# Mutating a minibinder against a KTSC domain-containing protein

The target was a KTSC domain-containing protein from Actinomycetes.

Target sequence: MRRRAVESSSVRSVGWSDGTLELEYVNGYVYQYLDVPQPTFAALMAASSIGAYVNEHIKPYYDFRES

Starting minibinder, 92 residues: SLSRRDRRILRRARRAVRRLRRYVAQEPGIDPAAERAANFMGRWLEDLIEEYERGEIGVREMLRELRDLDSFARNYLEEVKRAAREARRAAQ

Computed backbone of the complex, before any changes:
Amino acid sequence: MRRRAVESSSVRSVGWSDGTLELEYVNGYVYQYLDVPQPTFAALMAASSIGAYVNEHIKPYYDFRES
Amino acid sequence: SLSRRDRRILRRARRAVRRLRRYVAQEPGIDPAAERAANFMGRWLEDLIEEYERGEIGVREMLRELRDLDSFARNYLEEVKRAAREARRAAQ
Repeated sequence: MRRRAVESSSVRSVGWSDGTLELEYVNGYVYQYLDVPQPTFAALMAASSIGAYVNEHIKPYYDFRES
Repeated sequence: SLSRRDRRILRRARRAVRRLRRYVAQEPGIDPAAERAANFMGRWLEDLIEEYERGEIGVREMLRELRDLDSFARNYLEEVKRAAREARRAAQ
């Protein structure tokens, strides 16, 4: 899946395809979060702090795997 | 070269992003979050077209992402409109 660069001190790029949210962290790790709804990715796109949104609204709620 | 059907998918996504950006630019008191989301979707559209033109993605991958982008833009515009109506009612 293609990722788009974001302005964040912790997240380098984000992508979403068919319910899978892919995050590339600035340290080089890539994680896929599963079953993420379209409105949740829209909220991530709208967030004033991408990193804060991920910590508060993604990590606690979605199963994930390392890519 | 894109087929007639493929060009329709592209035009639909472009229109959805344009409508969202115009609404956000024209609506008084719009939430800055709406501006951020609209800008993100605008960059997404430009990147997709550029990547396709450079041969970095094929037509099927570009169309898949254009369908997603179209859906995001249309659904988000409806949400922004709903929020604006509710904000007006709360101010009465």

Every structure and effect described here was computed, not measured, and rests on a prediction model's assessment of the interface.

1. The first round combined F40→H, L48→F, E51→K and Y76→I, and according to the prediction this variant bound far worse than the starting design, which remained the template. Binder F40 had rested against target R4, V14, F41 and M45, and binder E51 had formed salt bridges with target R2 and R4. The binder's L48 and Y76 had only grazed the target. The variant could not be placed reliably. A more polar ring on a hydrophobic patch and a lysine facing arginines were both plausible causes, but their effects could not be separated.

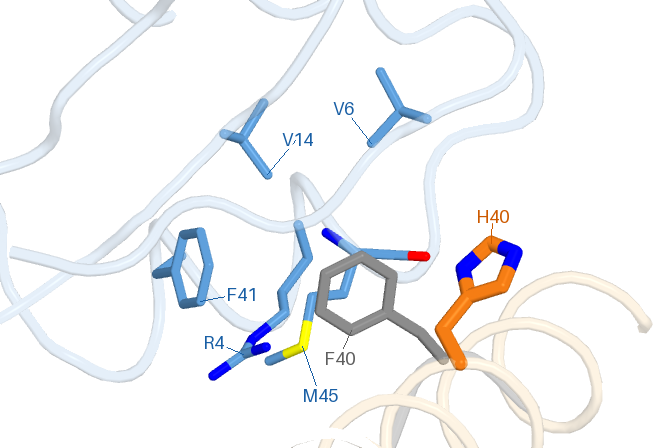
F40→H is shown with the variant laid onto the earlier design's pose, the old side chain in gray, the new one in orange, and target R4, V6, V14, F41 and M45 in blue. The close-ups each come from a single predicted structure, whose polar contacts are dashed; the discussion ignores those that don't recur across predictions.

2. The F40→L variant was predicted to bind far less tightly than the template. No dependable binding arrangement emerged, so there were no new contacts to inspect. Since leucine kept the position hydrophobic, greasiness alone seemed insufficient. The patch around target F41 and M45 probably needed the size and flat face of the phenyl ring.

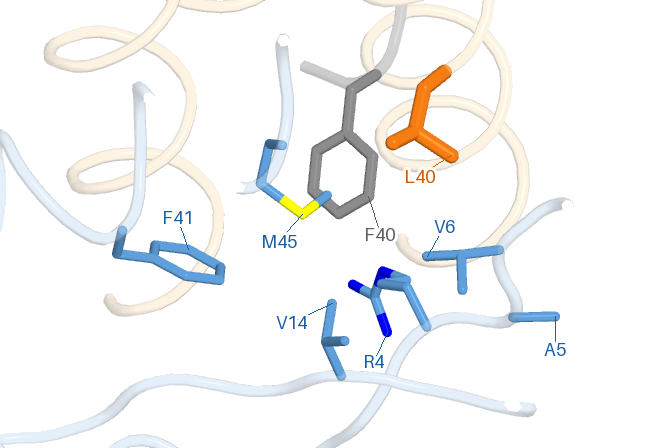
F40→L is shown with target R4, A5, V6, V14, F41 and M45.

3. As far as predicted binding went, R36→E was severely detrimental. Binder R36, on helix 2, had donated a hydrogen bond to the backbone of target A46 and lain along target A46, A47 and S48. With glutamate, the binder's placement became uncertain. A shorter side chain that cannot donate that bond, and that would present negative charge to backbone carbonyls, was presumably a poor match for the end of this target helix.

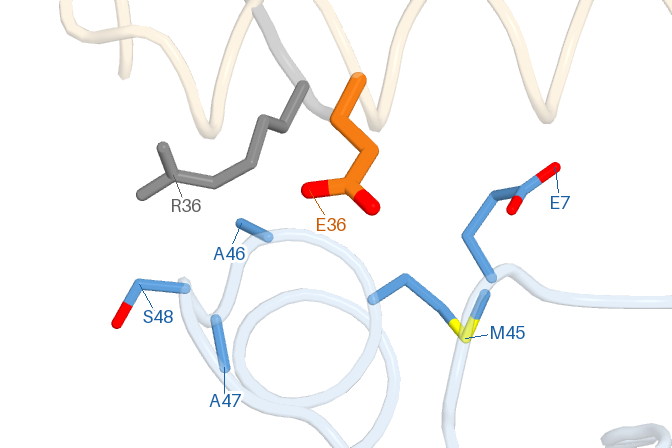
R36→E is shown with target E7, M45, A46, A47 and S48.

4. A variant carrying F40→M, E56→M, E65→K and F72→M, assessed against the target, showed a large loss in computed affinity. Binder F40 and F72 had both contacted target F41 and M45, binder E65 had paired with target R4, and binder E56, in a loop, had just reached target R2. No trustworthy complex was obtained. Removing both rings or reversing the charge beside target R4 could each have hurt, but no one mutation could be blamed.

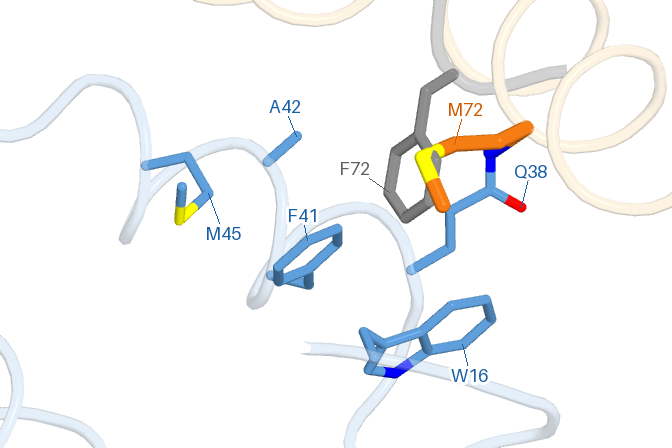
F72→M is shown with target W16, Q38, F41, A42 and M45.

5. The modelled outcome of D47→E for engagement of the target was a large improvement. The aspartate on helix 2 had only brushed target R4, whereas glutamate lay against that arginine and formed a salt bridge with it. Binder A37 also gained contact with target M45. The charge was unchanged, so the extra methylene probably supplied the reach needed to pair properly. This variant became the template.

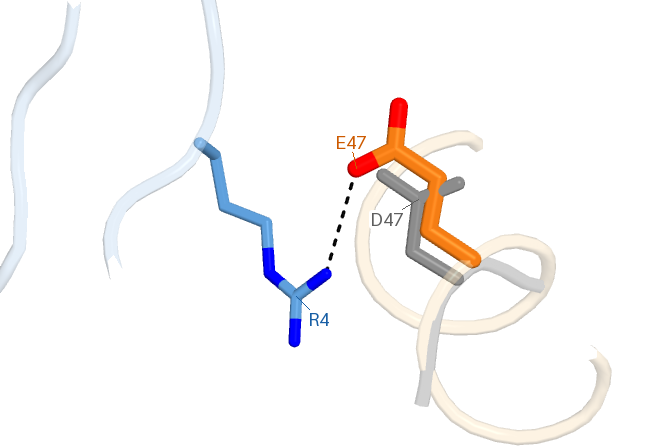
D47→E is shown with target R4.

6. With L48→R, the prediction was for far worse binding than the template's. Binder L48, on helix 2, had made only glancing contact with target R4, yet the arginine variant could not be positioned with any certainty. A likely explanation was that the new positive charge repelled target R4 or competed for the binder carboxylates around it.

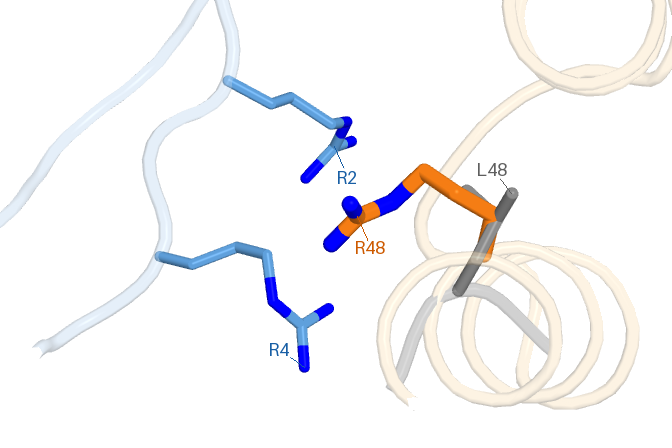
L48→R is shown with target R2 and R4.

7. The F72→L variant was predicted to bind more tightly than the template. On helix 3, leucine kept the phenylalanine's contacts with target Q38, F41, A42 and M45 but gave up target W16. Elsewhere, binder A33 met target A46 and binder Y76 met target A42, while binder A37 lost target M45. The smaller side chain may have let the binder settle more comfortably against the target helix. F72→L joined D47→E in the template.

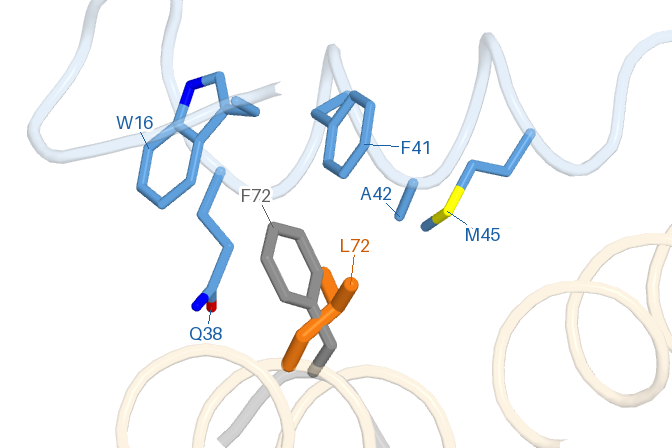
F72→L is shown with target W16, Q38, F41, A42 and M45.

8. For binding as modelled, E47→Y was strongly detrimental. The mutation removed the glutamate that had both leaned on target R4 and paired with its charge, and the variant had no convincing docked position. An aromatic ring can stack against arginine, but here tyrosine apparently could not stand in for the salt bridge, and its bulk may have added to the difficulty.

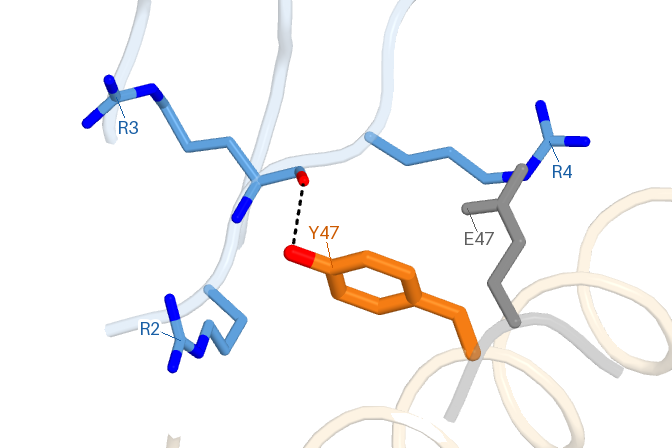
E47→Y is shown with target R2, R3 and R4.

9. Variant L48→A gave essentially no change in computed affinity. Alanine, like leucine, only skimmed target R4. Binder A37 regained target M45, and binder E65 came into contact with target R2 as binder E61 lost it. The leucine's bulk therefore seemed dispensable, which suggested that the result in round 6 arose from what arginine brought in. The template kept L48.

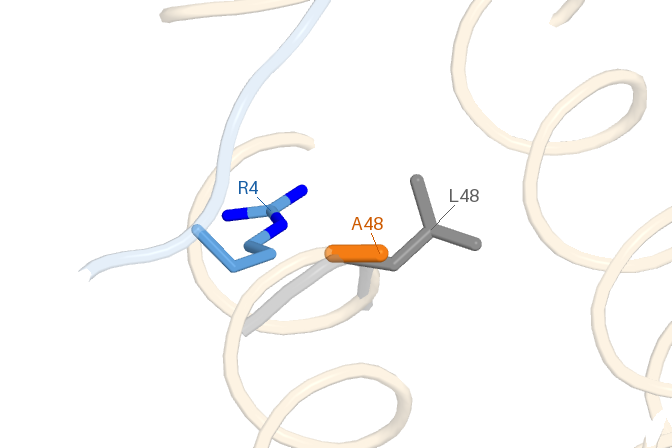
L48→A is shown with target R4.

10. The predicted outcome of E47→Q for engaging the target was a large loss. Glutamine still lay against target R4, but the salt bridge was gone, as was a hydrogen bond from binder R43 to the backbone of target A5. Because glutamine has nearly the shape of glutamate, this comparison pointed to the charge. Taken with the original aspartate, it implied that binder position 47 needed both length and a carboxylate.

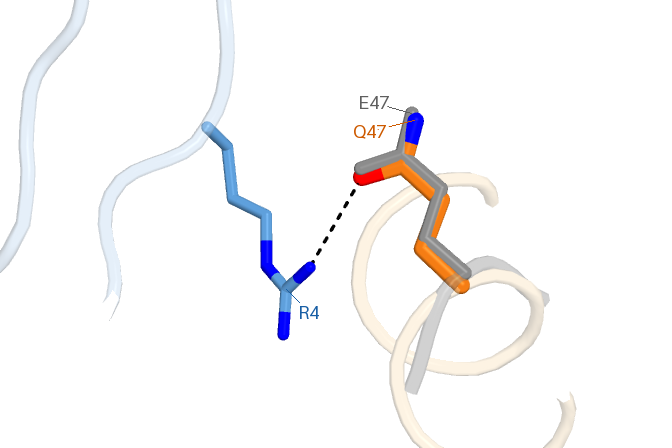
E47→Q is shown with target R4.

11. This round combined A33→G, A37→L, L48→A and M62→F, and according to the prediction the variant bound better than the template. Binder A37 had touched only target A46, while leucine spread across target A42, M45 and A46. Glycine at binder position 33 kept little contact with target A46, binder A48 stayed at the fringe of target R4, and neither residue at binder position 62 held a consistent contact. Binder E65 gained target R2, but binder R36 no longer nestled against target A46 and A47, and binder F40 lost target V14. Fuller hydrophobic coverage by binder L37 was a plausible explanation, although no variant isolated it. All four mutations went into the template.

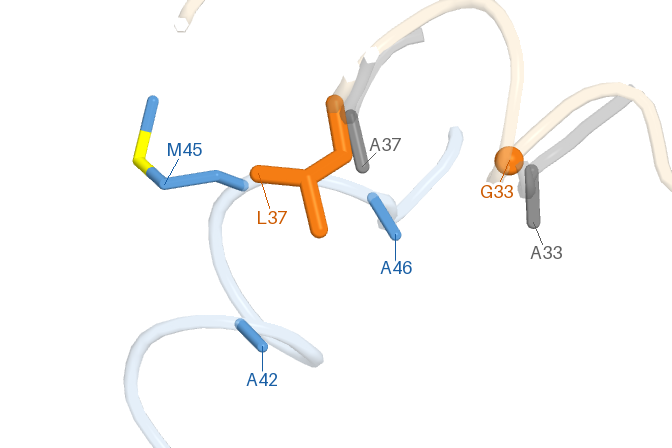
A37→L and A33→G are shown with target A42, M45 and A46.

12. The E61→D variant was expected to bind about as tightly as the template. Binder E61, on helix 3, had been only marginally in touch with target R2, and the shorter aspartate made no persistent contact. The hydrogen bond from the backbone of binder E56 to target R2 also disappeared. Neither interaction seemed to carry much weight, and the template was left unchanged.

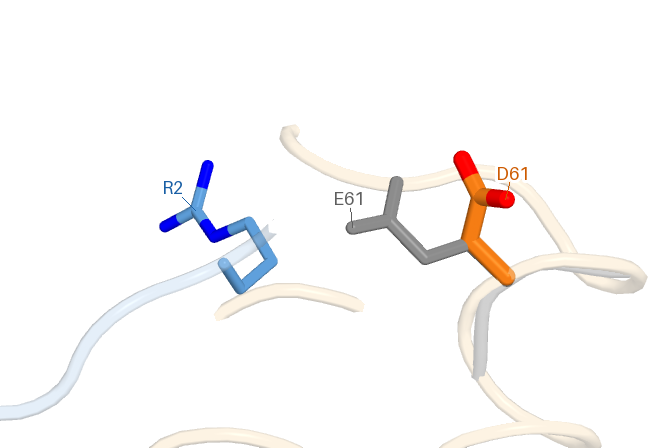
E61→D is shown with target R2.

13. In terms of predicted binding, A48→D was detrimental. Aspartate formed a salt bridge with target R4, which alanine had hardly reached, but binder E65 lost its own bridge to that arginine. The mutation thus exchanged one pairing for another. With binder E47, E51 and E65 already gathered around target R4, a further carboxylate may have crowded like charges together. The template retained alanine.

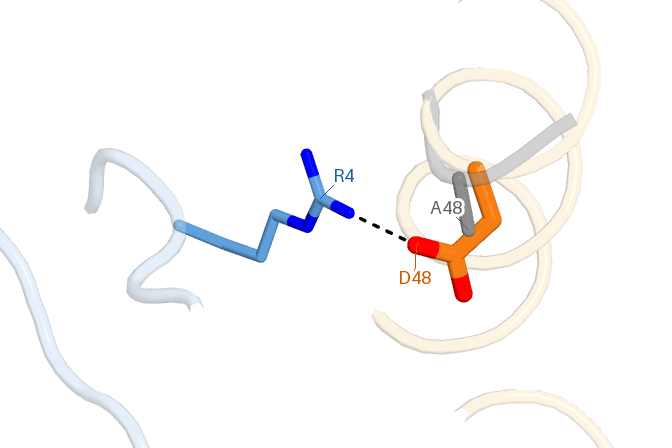
A48→D is shown with target R4.

14. Variant D68→M, evaluated against the target, showed a loss in modelled affinity. Binder D68, on helix 3, had sat at the edge of target W16, S17 and Q38, and methionine made firmer contact with that tryptophan. The contacts did not explain the loss. The aspartate may have suited this partly polar margin better, and it stayed in the template.

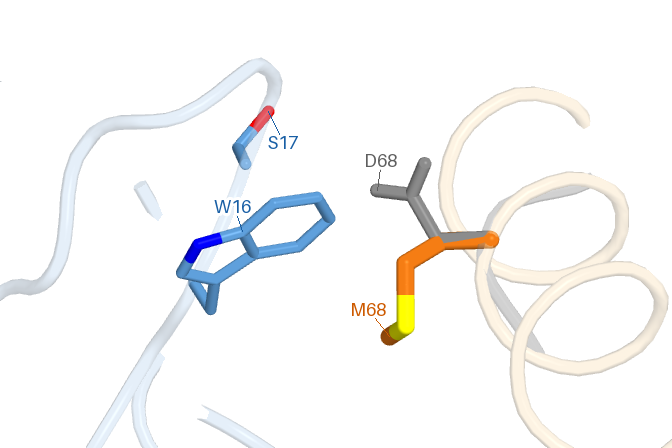
D68→M is shown with target W16 and S17.

15. The computed outcome of I57→M for engagement of the target was no appreciable change. In the loop between binder helices 2 and 3, methionine rested against target R2 as isoleucine had, and binder E61 made closer contact with the same arginine. Either hydrophobic side chain appeared adequate there, branched or not. The template kept isoleucine.

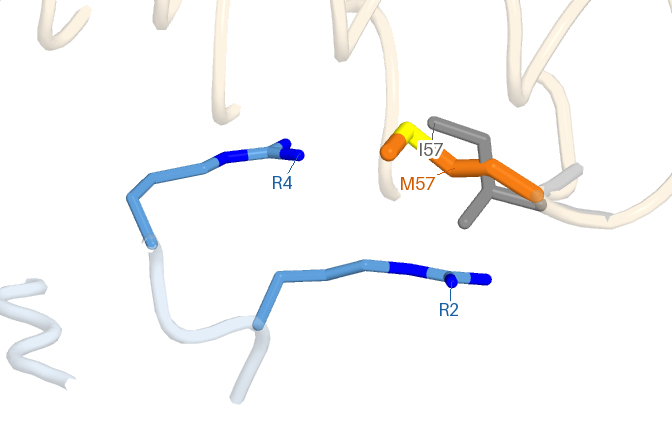
I57→M is shown with target R2 and R4.

16. According to the prediction, the E47→W variant bound far worse than the template. Tryptophan remained against target R4 but could not form the salt bridge. Binder L37 lost target A46, and the hydrogen bonds from binder R43 to the target A5 backbone and from the binder E56 backbone to target R2 were lost too. As with tyrosine and glutamine, the missing charge was the likely cause, perhaps compounded by a large ring disturbing the fit.

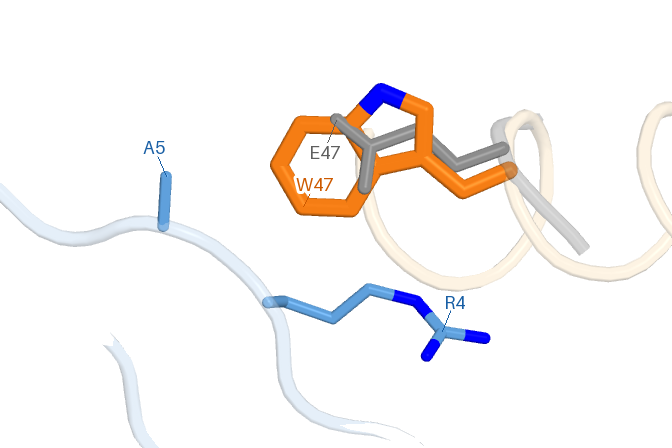
E47→W is shown with target R4 and A5.

The best design overall was the template established in round 11, carrying A33→G, A37→L, D47→E, L48→A, M62→F and F72→L. It was predicted to bind far better than the starting design, and its interface was modelled with confidence.

Final sequence: SLSRRDRRILRRARRAVRRLRRYVAQEPGIDPGAERLANFMGRWLEEAIEEYERGEIGVREFLRELRDLDSLARNYLEEVKRAAREARRAAQ

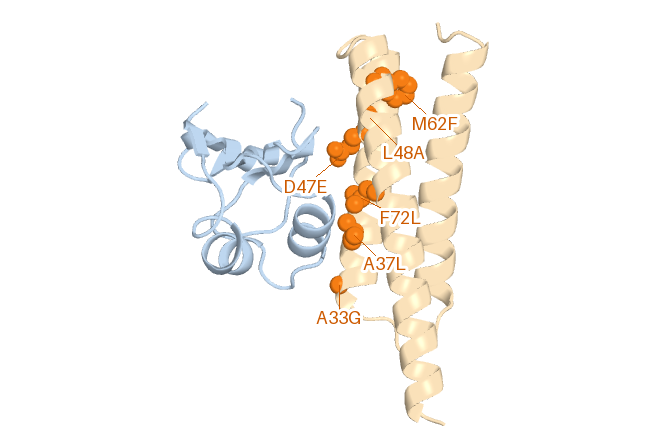
The whole final complex is shown with the target in pale blue, the binder in pale orange, and the side chains that differ from the start as orange spheres.

For this target, the predictions favored a binder that offered an acidic cluster beside a well-fitted hydrophobic face. Target R4 was the focus of the cluster, forming salt bridges with binder E47, E51 and E65, with E51 also reaching target R2. The clearest preference was for glutamate at binder position 47, where aspartate seemed too short and glutamine, tyrosine and tryptophan all fared far worse. Neighboring position 48 did best uncharged, as leucine or alanine.

Over target F41, A42, M45 and A46, the predictions favored phenylalanine at binder position 40 and leucine at 72, accompanied by binder W44, which was never varied, and L37, which arrived in a group of mutations. The same phenylalanine-to-leucine change helped at 72 and was very costly at 40, so size had to be chosen site by site. At the rim, arginine at binder position 36 hydrogen-bonded to the backbone of target A46 and A47. Binder R43 bonded to the target A5 backbone and binder S71 and N75 to target Q38, though their contributions went untested. Binder positions 57 and 61 tolerated conservative changes.

The predictions argued against removing the charge at binder position 47, the phenyl ring at 40 or the arginine at 36, and against putting either charge at 48 or methionine at 68. An added contact was not enough by itself to improve predicted binding.